The binder covers a face of β-strands and neighboring loops on an RNA-binding protein from a Nitrososphaeria archaeon. This surface mixes hydrophobic side chains with charged ones, many of them positive. The binder is a helical miniprotein of 69 residues.

Target sequence: MRGSSVRARAICYATESEERVARAVGNVLGVDVSRRARWFRTTGIFGEPLSVLEVELTGEEAAAAAERLLSLLREEELEERTERSGEGEVIHLRFDKQAAFQGKLVLGERDAIKVELRRVRT

Starting binder: GYSPAEREAFRRMDELLDIMENSTDLAEFMAALKEAREIIAEVDEELFADSADEIILLAVDFQKRLKEQ

Predicted complex (target, then binder):
Amino acid sequence: MRGSSVRARAICYATESEERVARAVGNVLGVDVSRRARWFRTTGIFGEPLSVLEVELTGEEAAAAAERLLSLLREEELEERTERSGEGEVIHLRFDKQAAFQGKLVLGERDAIKVELRRVRT
Amino acid sequence: GYSPAEREAFRRMDELLDIMENSTDLAEFMAALKEAREIIAEVDEELFADSADEIILLAVDFQKRLKEQ
Repeated sequence: MRGSSVRARAICYATESEERVARAVGNVLGVDVSRRARWFRTTGIFGEPLSVLEVELTGEEAAAAAERLLSLLREEELEERTERSGEGEVIHLRFDKQAAFQGKLVLGERDAIKVELRRVRT
Repeated sequence: GYSPAEREAFRRMDELLDIMENSTDLAEFMAALKEAREIIAEVDEELFADSADEIILLAVDFQKRLKEQ
């Protein structure tokens, strides 16, 4: 997706290793995220301490990640996950965090790695 | 299906998430967050687990918006 970006986000709970969560996100994106990760220290809905990992790719890395991730789904599945506007489109993917840590890309719903594949049209 | 009470809770939660997503006012954001917490605690924590995670991400986005002012 030329001229676009890929953003991945994951919650790291106090009981989890930040290193393992970062590895899971890196497995989804197909890159080493250790120098690209932004970490946000925050609290959960009931005040528990947690962190949010965010990684954004642009340029060639975004294009490569998007191509790989889009190949995992059928056109019908992608269409269901695509939000369109006059400015472009965003494809929303959610990957199971535990499977991703093990190197398996499995769509998930809860405590997922949330990926946005954004394409801007001008 | 969901009960009438559960469907109303989902509808209200969607409104609160939209407020949190678009707000630039801390008092407005915190009021929406407080009501969302009450719904989750009073109705069903499991039913709204995805909303709870989304709220965490929205809070991060809100902090970014405040820093950009």

All structures here are computer models, and every effect on binding is estimated from them rather than measured.

At the start, the binder's third helix lies across the strands, while its second helix meets the loop bearing target I45 and F46. Each round mutates the working design, the best binder so far, and is compared with it.

Round 1. What happens with I40→L/L57→S?

Prediction: The pair is predicted to impair binding severely. Binder I40 rests against target I45 and F46, and binder L57 against target R9, V52 and K114. The mutant has no reliable pose, so its contacts cannot be read. Small, polar serine may leave a hydrophobic patch uncovered, though either mutation could contribute. Neither is kept.

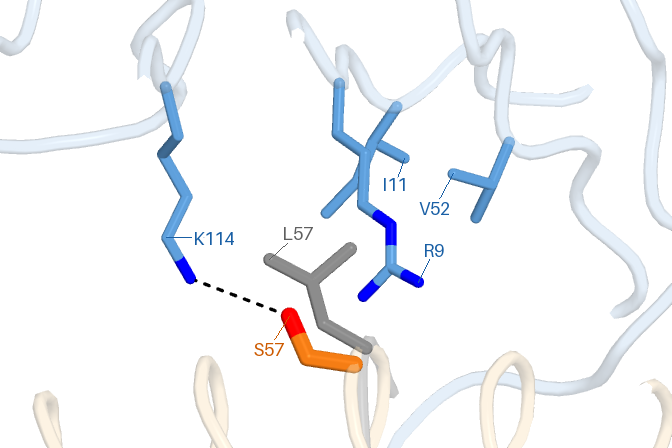
L57→S near target R9, I11, V52 and K114, with the old side chain in gray, the new in orange and target residues in blue. Each close-up shows one of several predicted models, with close polar atoms joined by dashes; the discussion ignores those that don't recur across predictions.

Round 2. What does E54→D do?

Prediction: Binding is predicted to stay about the same. The binder's glutamate forms a salt bridge with target K114, and the shorter aspartate pairs with both R94 and K114. Binder D53 also comes near the negative target D111, which might offset the added bridge. The binder keeps E54.

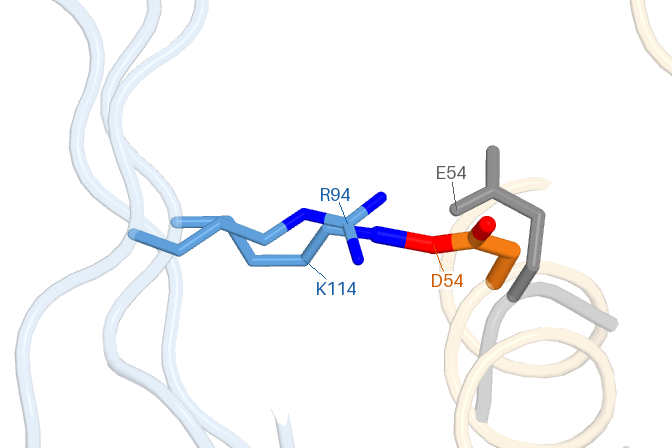
E54→D with target R94 and K114.

Round 3. How does L33→R/L57→F fare?

Prediction: These mutations are predicted to improve binding. On helix 3, F57 retains leucine's contacts with target R9, V52 and K114 and adds A10 and I11. On helix 2, R33 only grazes the target, as leucine did, while binder R37 and A41 now meet target F46. Broader coverage by the aromatic ring is a plausible cause, although the pair does not isolate it. Both enter the working design.

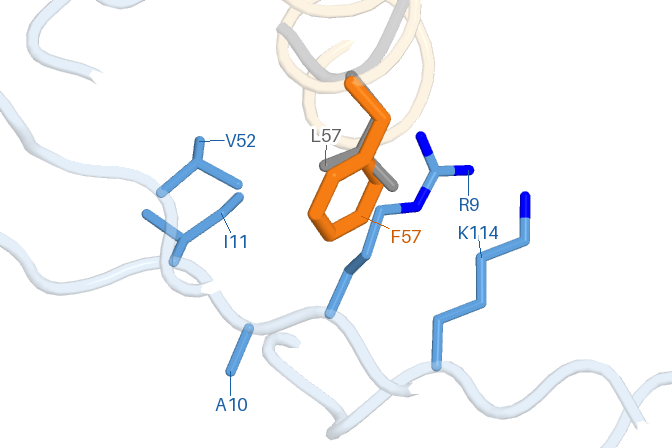
L57→F among target R9, A10, I11, V52 and K114.

Round 4. What about A41→V?

Prediction: Little change in binding is expected. Valine touches target F46 just as alanine does, while binder I40 loses its contact with that ring. One hydrophobic contact may simply displace another. Alanine stays.

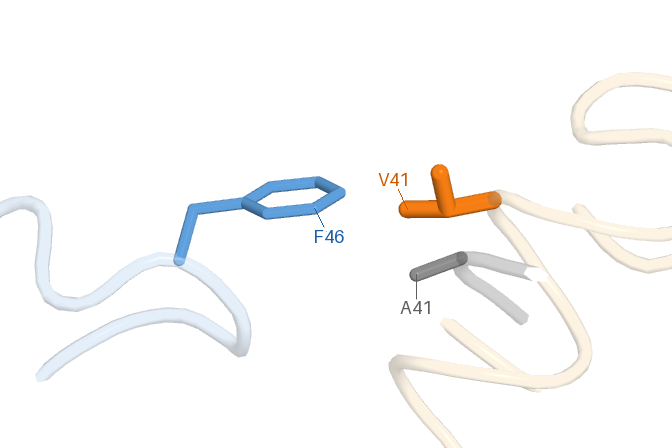
A41→V beside target F46.

Round 5. What follows from R33→I/Q63→M?

Prediction: A large loss of binding is predicted. Binder R33 brushes target T43 and I45, and binder Q63 brushes target R41 and T42. Neither hydrophobic replacement holds a steady contact, and the binder adopts a different pose. Such faint original contacts do not explain the loss. Both mutations are dropped.

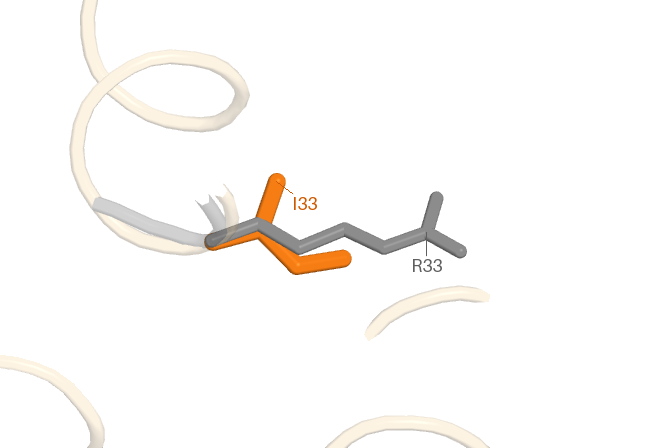
R33→I, with the old binder laid onto the new pose and no target residue close enough to draw.

Round 6. What is the effect of R33→L/E45→W?

Prediction: Together they are predicted to impair binding. The restored leucine only skims target I45. Tryptophan, on helix 3, lies against target I45 and F46, where glutamate scarcely reached F46, but binder R37 and A41 lose their hold on that ring. The bulky side chain may compete with helix 2, or the arginine may be missed. The working design stands.

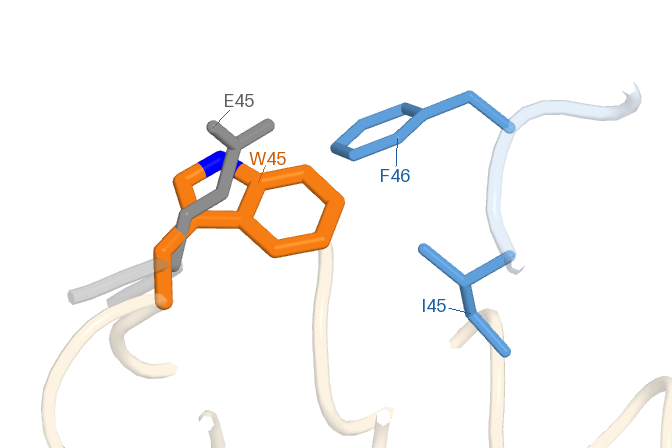
E45→W with target I45 and F46.

Round 7. Where does R33→M/I40→T lead?

Prediction: Binding is predicted to be strongly impaired. M33 makes no lasting contact, and T40 gives up isoleucine's packing on target F46, only grazing I45. Binder R37 gains a hydrogen bond to the backbone of target G44, but R37 and A41 leave target F46, and binder I55 leaves target I45. This suggests a loosened hydrophobic grip on the loop. The pair is discarded.

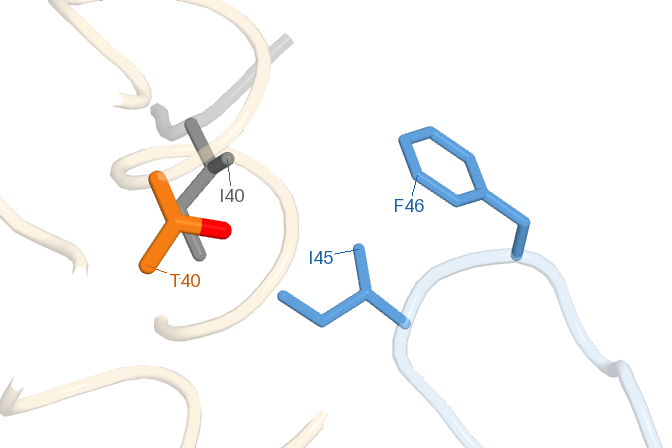
I40→T near target I45 and F46.

Round 8. How does the binder respond to D53→N?

Prediction: Modelled binding is essentially unchanged. Asparagine preserves the packing on target I11 but lacks aspartate's hydrogen bond to the backbone of target D111. Binder R33 meanwhile bonds to the backbone of target T43. The charge at binder position 53 appears dispensable, but D53 remains.

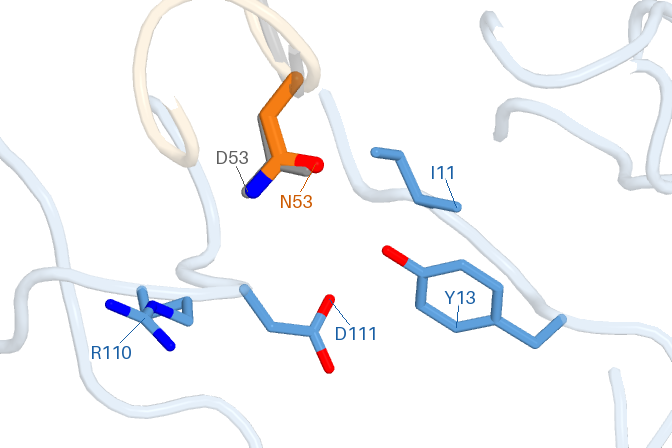
D53→N with target I11, Y13, R110 and D111.

Round 9. What comes of K64→Y?

Prediction: This single mutation is predicted to impair binding sharply. Binder K64 lies on target F40 and forms a salt bridge with target E54, despite the nearby positive R7 and R38. Tyrosine still meets F40 and hydrogen-bonds to target R38 and E54. Those bonds apparently cannot replace the charge pair, or the rigid ring fits less well. Lysine is retained.

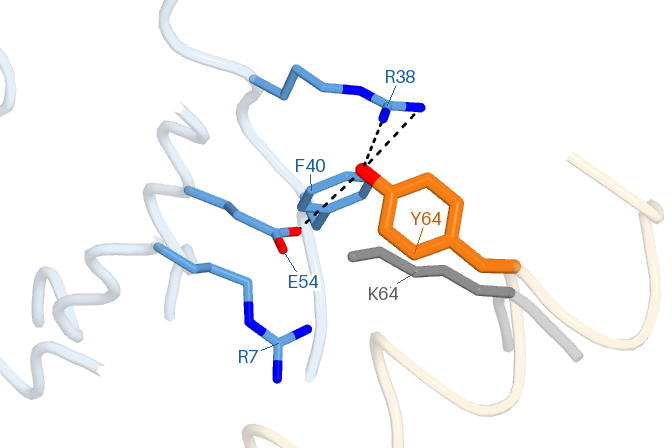
K64→Y among target R7, R38, F40 and E54.

Round 10. And I55→V/K64→F?

Prediction: Weaker binding is predicted. Binder V55 keeps isoleucine's contact with target I45. F64 lies against target R38 and F40 but offers target E54 no charged partner. The missing salt bridge is a likely factor, as with tyrosine, though the smaller valine may also matter. Neither is adopted.

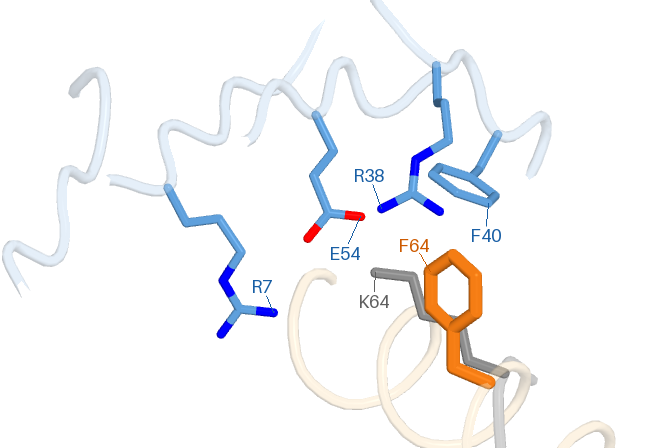
K64→F among target R7, R38, F40 and E54.

Round 11. What does D50→Q bring?

Prediction: Glutamine is predicted to improve binding. On helix 3, it trades aspartate's salt bridge with target R94 for a hydrogen bond and packing against the same arginine. The longer, neutral side chain may fit more closely, and removing a negative charge may help near target E109. Q50 joins the working design.

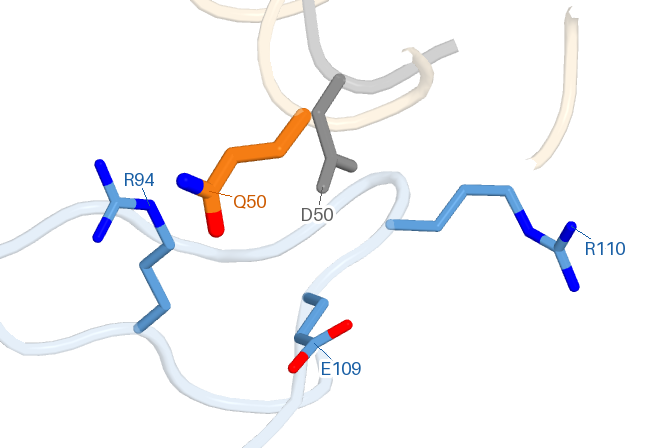
D50→Q with target R94, E109 and R110.

Round 12. How does I56→W/F57→E turn out?

Prediction: The computed effect is a severe loss of binding. Binder I56 nestles against target I11, G44 and L50, beside the patch covered by binder F57. No dependable pose emerges for the mutant. Tryptophan may be too large for its site, and glutamate too polar for its own, but the pair cannot separate these effects. Both are set aside.

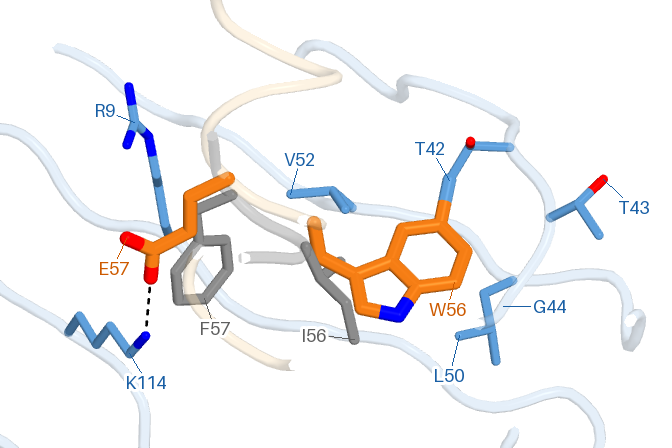
I56→W/F57→E near target R9, G44, L50, V52 and K114.

Round 13. What happens with D53→Q?

Prediction: No appreciable change in binding is predicted. Glutamine still touches target I11, and its backbone hydrogen bond goes to target A112 instead of D111. With the asparagine result, this suggests some latitude in length and charge here. The working design keeps D53.

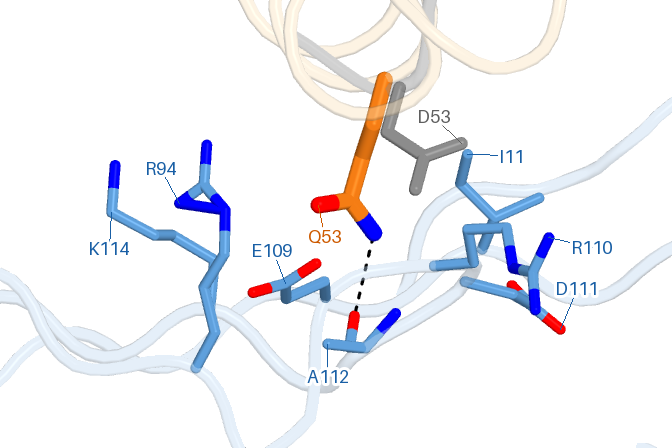
D53→Q with target I11, D111 and A112.

Round 14. What does A49→P/V60→A do?

Prediction: The combination is predicted to impair binding. P49 still meets target R110, and A60 still meets target F40 and V52. Binder Q63 gains a hydrogen bond to the backbone of target R41, while binder R37 leaves target F46. Alanine probably fills less of valine's space, and proline could disturb helix 3. Neither carries forward.

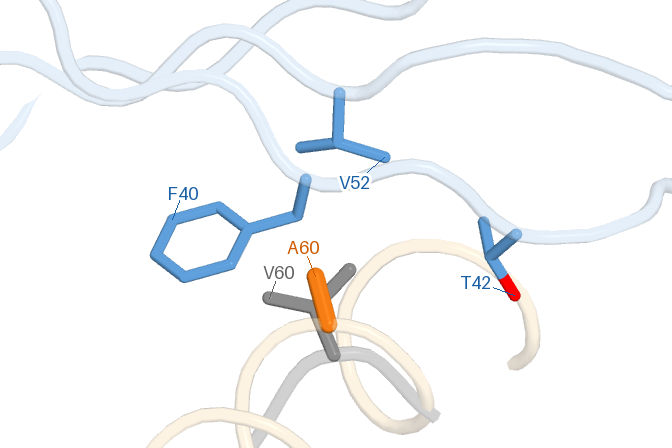
V60→A with target F40, T42 and V52.

Round 15. How about E54→M/I55→M?

Prediction: Binding is expected to weaken. Binder M54 loses the salt bridge with target K114 and only brushes R9, while M55 stays on target I45. Binder D61 also loses its bridge to target R7, and binder R37 its contact with target F46. The lost charge pairs plausibly matter on this positive surface. Both mutations are rejected.

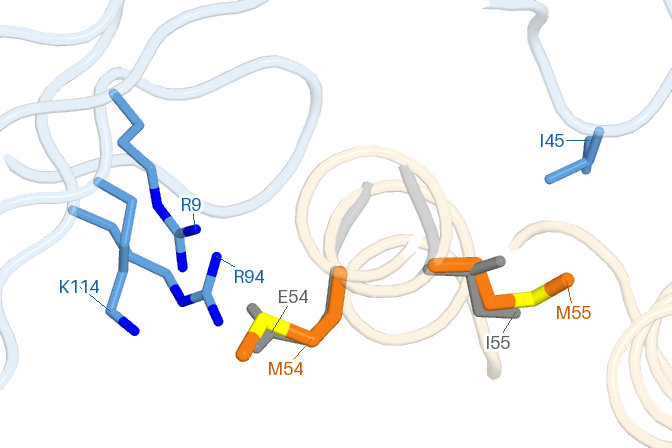
E54→M/I55→M near target R9, I45, R94 and K114.

Round 16. What is the result of A41→E/E54→D?

Prediction: The two are predicted to improve binding. Binder E41 lies against target F46, where alanine no longer has a steady contact. D54 bridges target R94 as well as K114, and binder Q50 now also reaches target E109. Since E54→D alone made little difference earlier, the gain may come from E41 or from D54 working with the newer Q50. Both are carried forward.

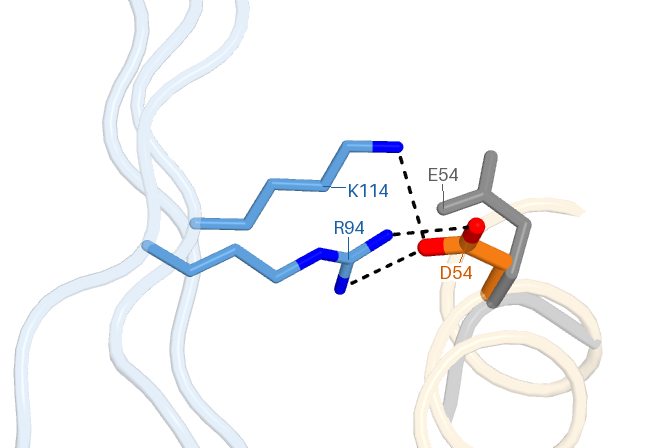
E54→D with target R94 and K114.

Round 17. What follows from D44→G/E45→R?

Prediction: Predicted binding holds roughly level. Binder position 44, in a loop, has no steady target contact either way. R45 meets target F46 more fully than glutamate does, and binder R33 bonds to the backbone of target G44. These additions bring no evident benefit, and the working design is unchanged.

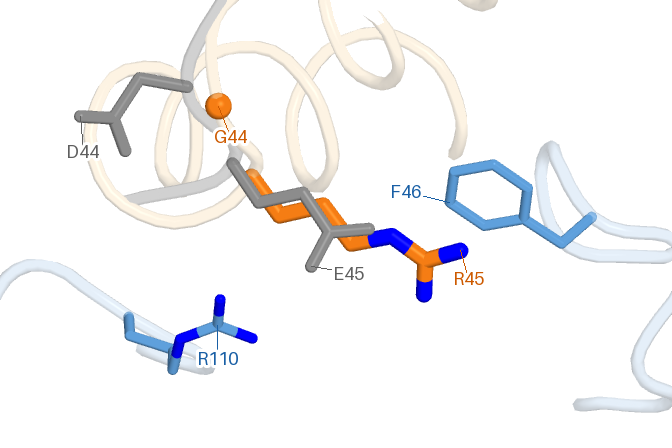
D44→G/E45→R near target F46 and R110.

Round 18. What does F57→E do on its own?

Prediction: It is predicted to impair binding greatly. Glutamate forms salt bridges with target R9 and K114 but gives up the ring's contacts with A10, I11 and V52. Binder Q50 also loses packing on target R94 and E109, and binder D61 its bridge to target R7. Covering the hydrophobic floor seems to matter more here than matching the charges around it. F57 stays.

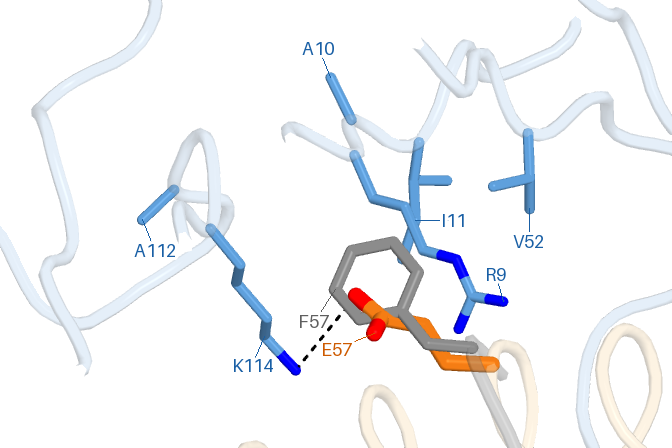
F57→E among target R9, A10, I11, V52 and K114.

Round 19. How does D53→H/V60→M fare?

Prediction: A steep drop in binding is predicted. H53 packs against target I11 and D111 and hydrogen-bonds to the latter, while M60 remains on target F40 and V52. However, the pose shifts, binder D54 loses its bridge to target K114, and binder Q50 leaves target E109. Either larger side chain could be nudging helix 3 out of place. The pair is not kept.

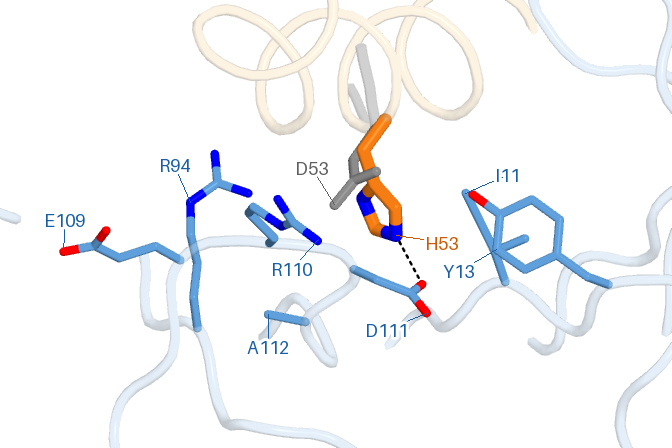
D53→H with target I11, Y13, D111 and A112.

The best design overall comes from round 16 and carries L33→R/A41→E/D50→Q/E54→D/L57→F. Its interface is modelled with confidence, and it is predicted to bind far better than the starting binder.

Final binder: GYSPAEREAFRRMDELLDIMENSTDLAEFMAARKEAREIIEEVDEELFAQSADDIIFLAVDFQKRLKEQ

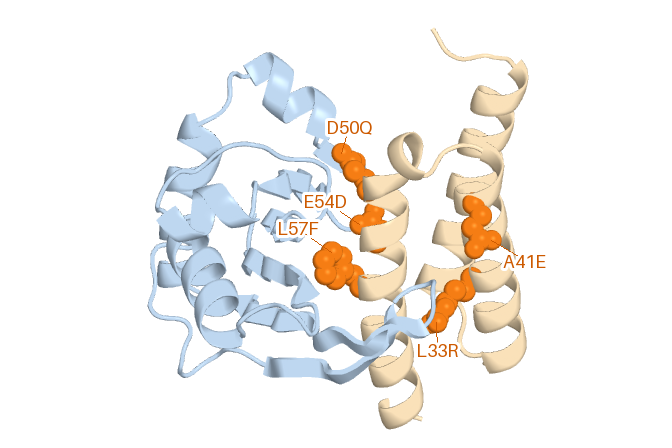
The whole final complex, with the target in pale blue, the binder in pale orange and the mutated side chains as orange spheres.

The predictions favor a hydrophobic center on helix 3: an aromatic F57 over target A10, I11 and V52, flanked by I56 and a medium-sized V60. Binder I55 covers target I45, and R37 and E41 meet target F46. Keeping binder R33 and I40 also looks prudent, although they were only changed in pairs.

Around that center, the models favor neutral Q50 and acidic D54 near target R94, with D54 also pairing with K114. Binder E46 pairs with target R110, D61 with target R7 and R9, and the positive K64 with target E54. Binder position 53 tolerates aspartate, asparagine or glutamine.

The predictions argue most clearly against glutamate at binder position 57 and tyrosine at 64. Paired mutations also advise caution with serine at 57, a bulky residue at 56, resizing V60 and removing the acid at 54.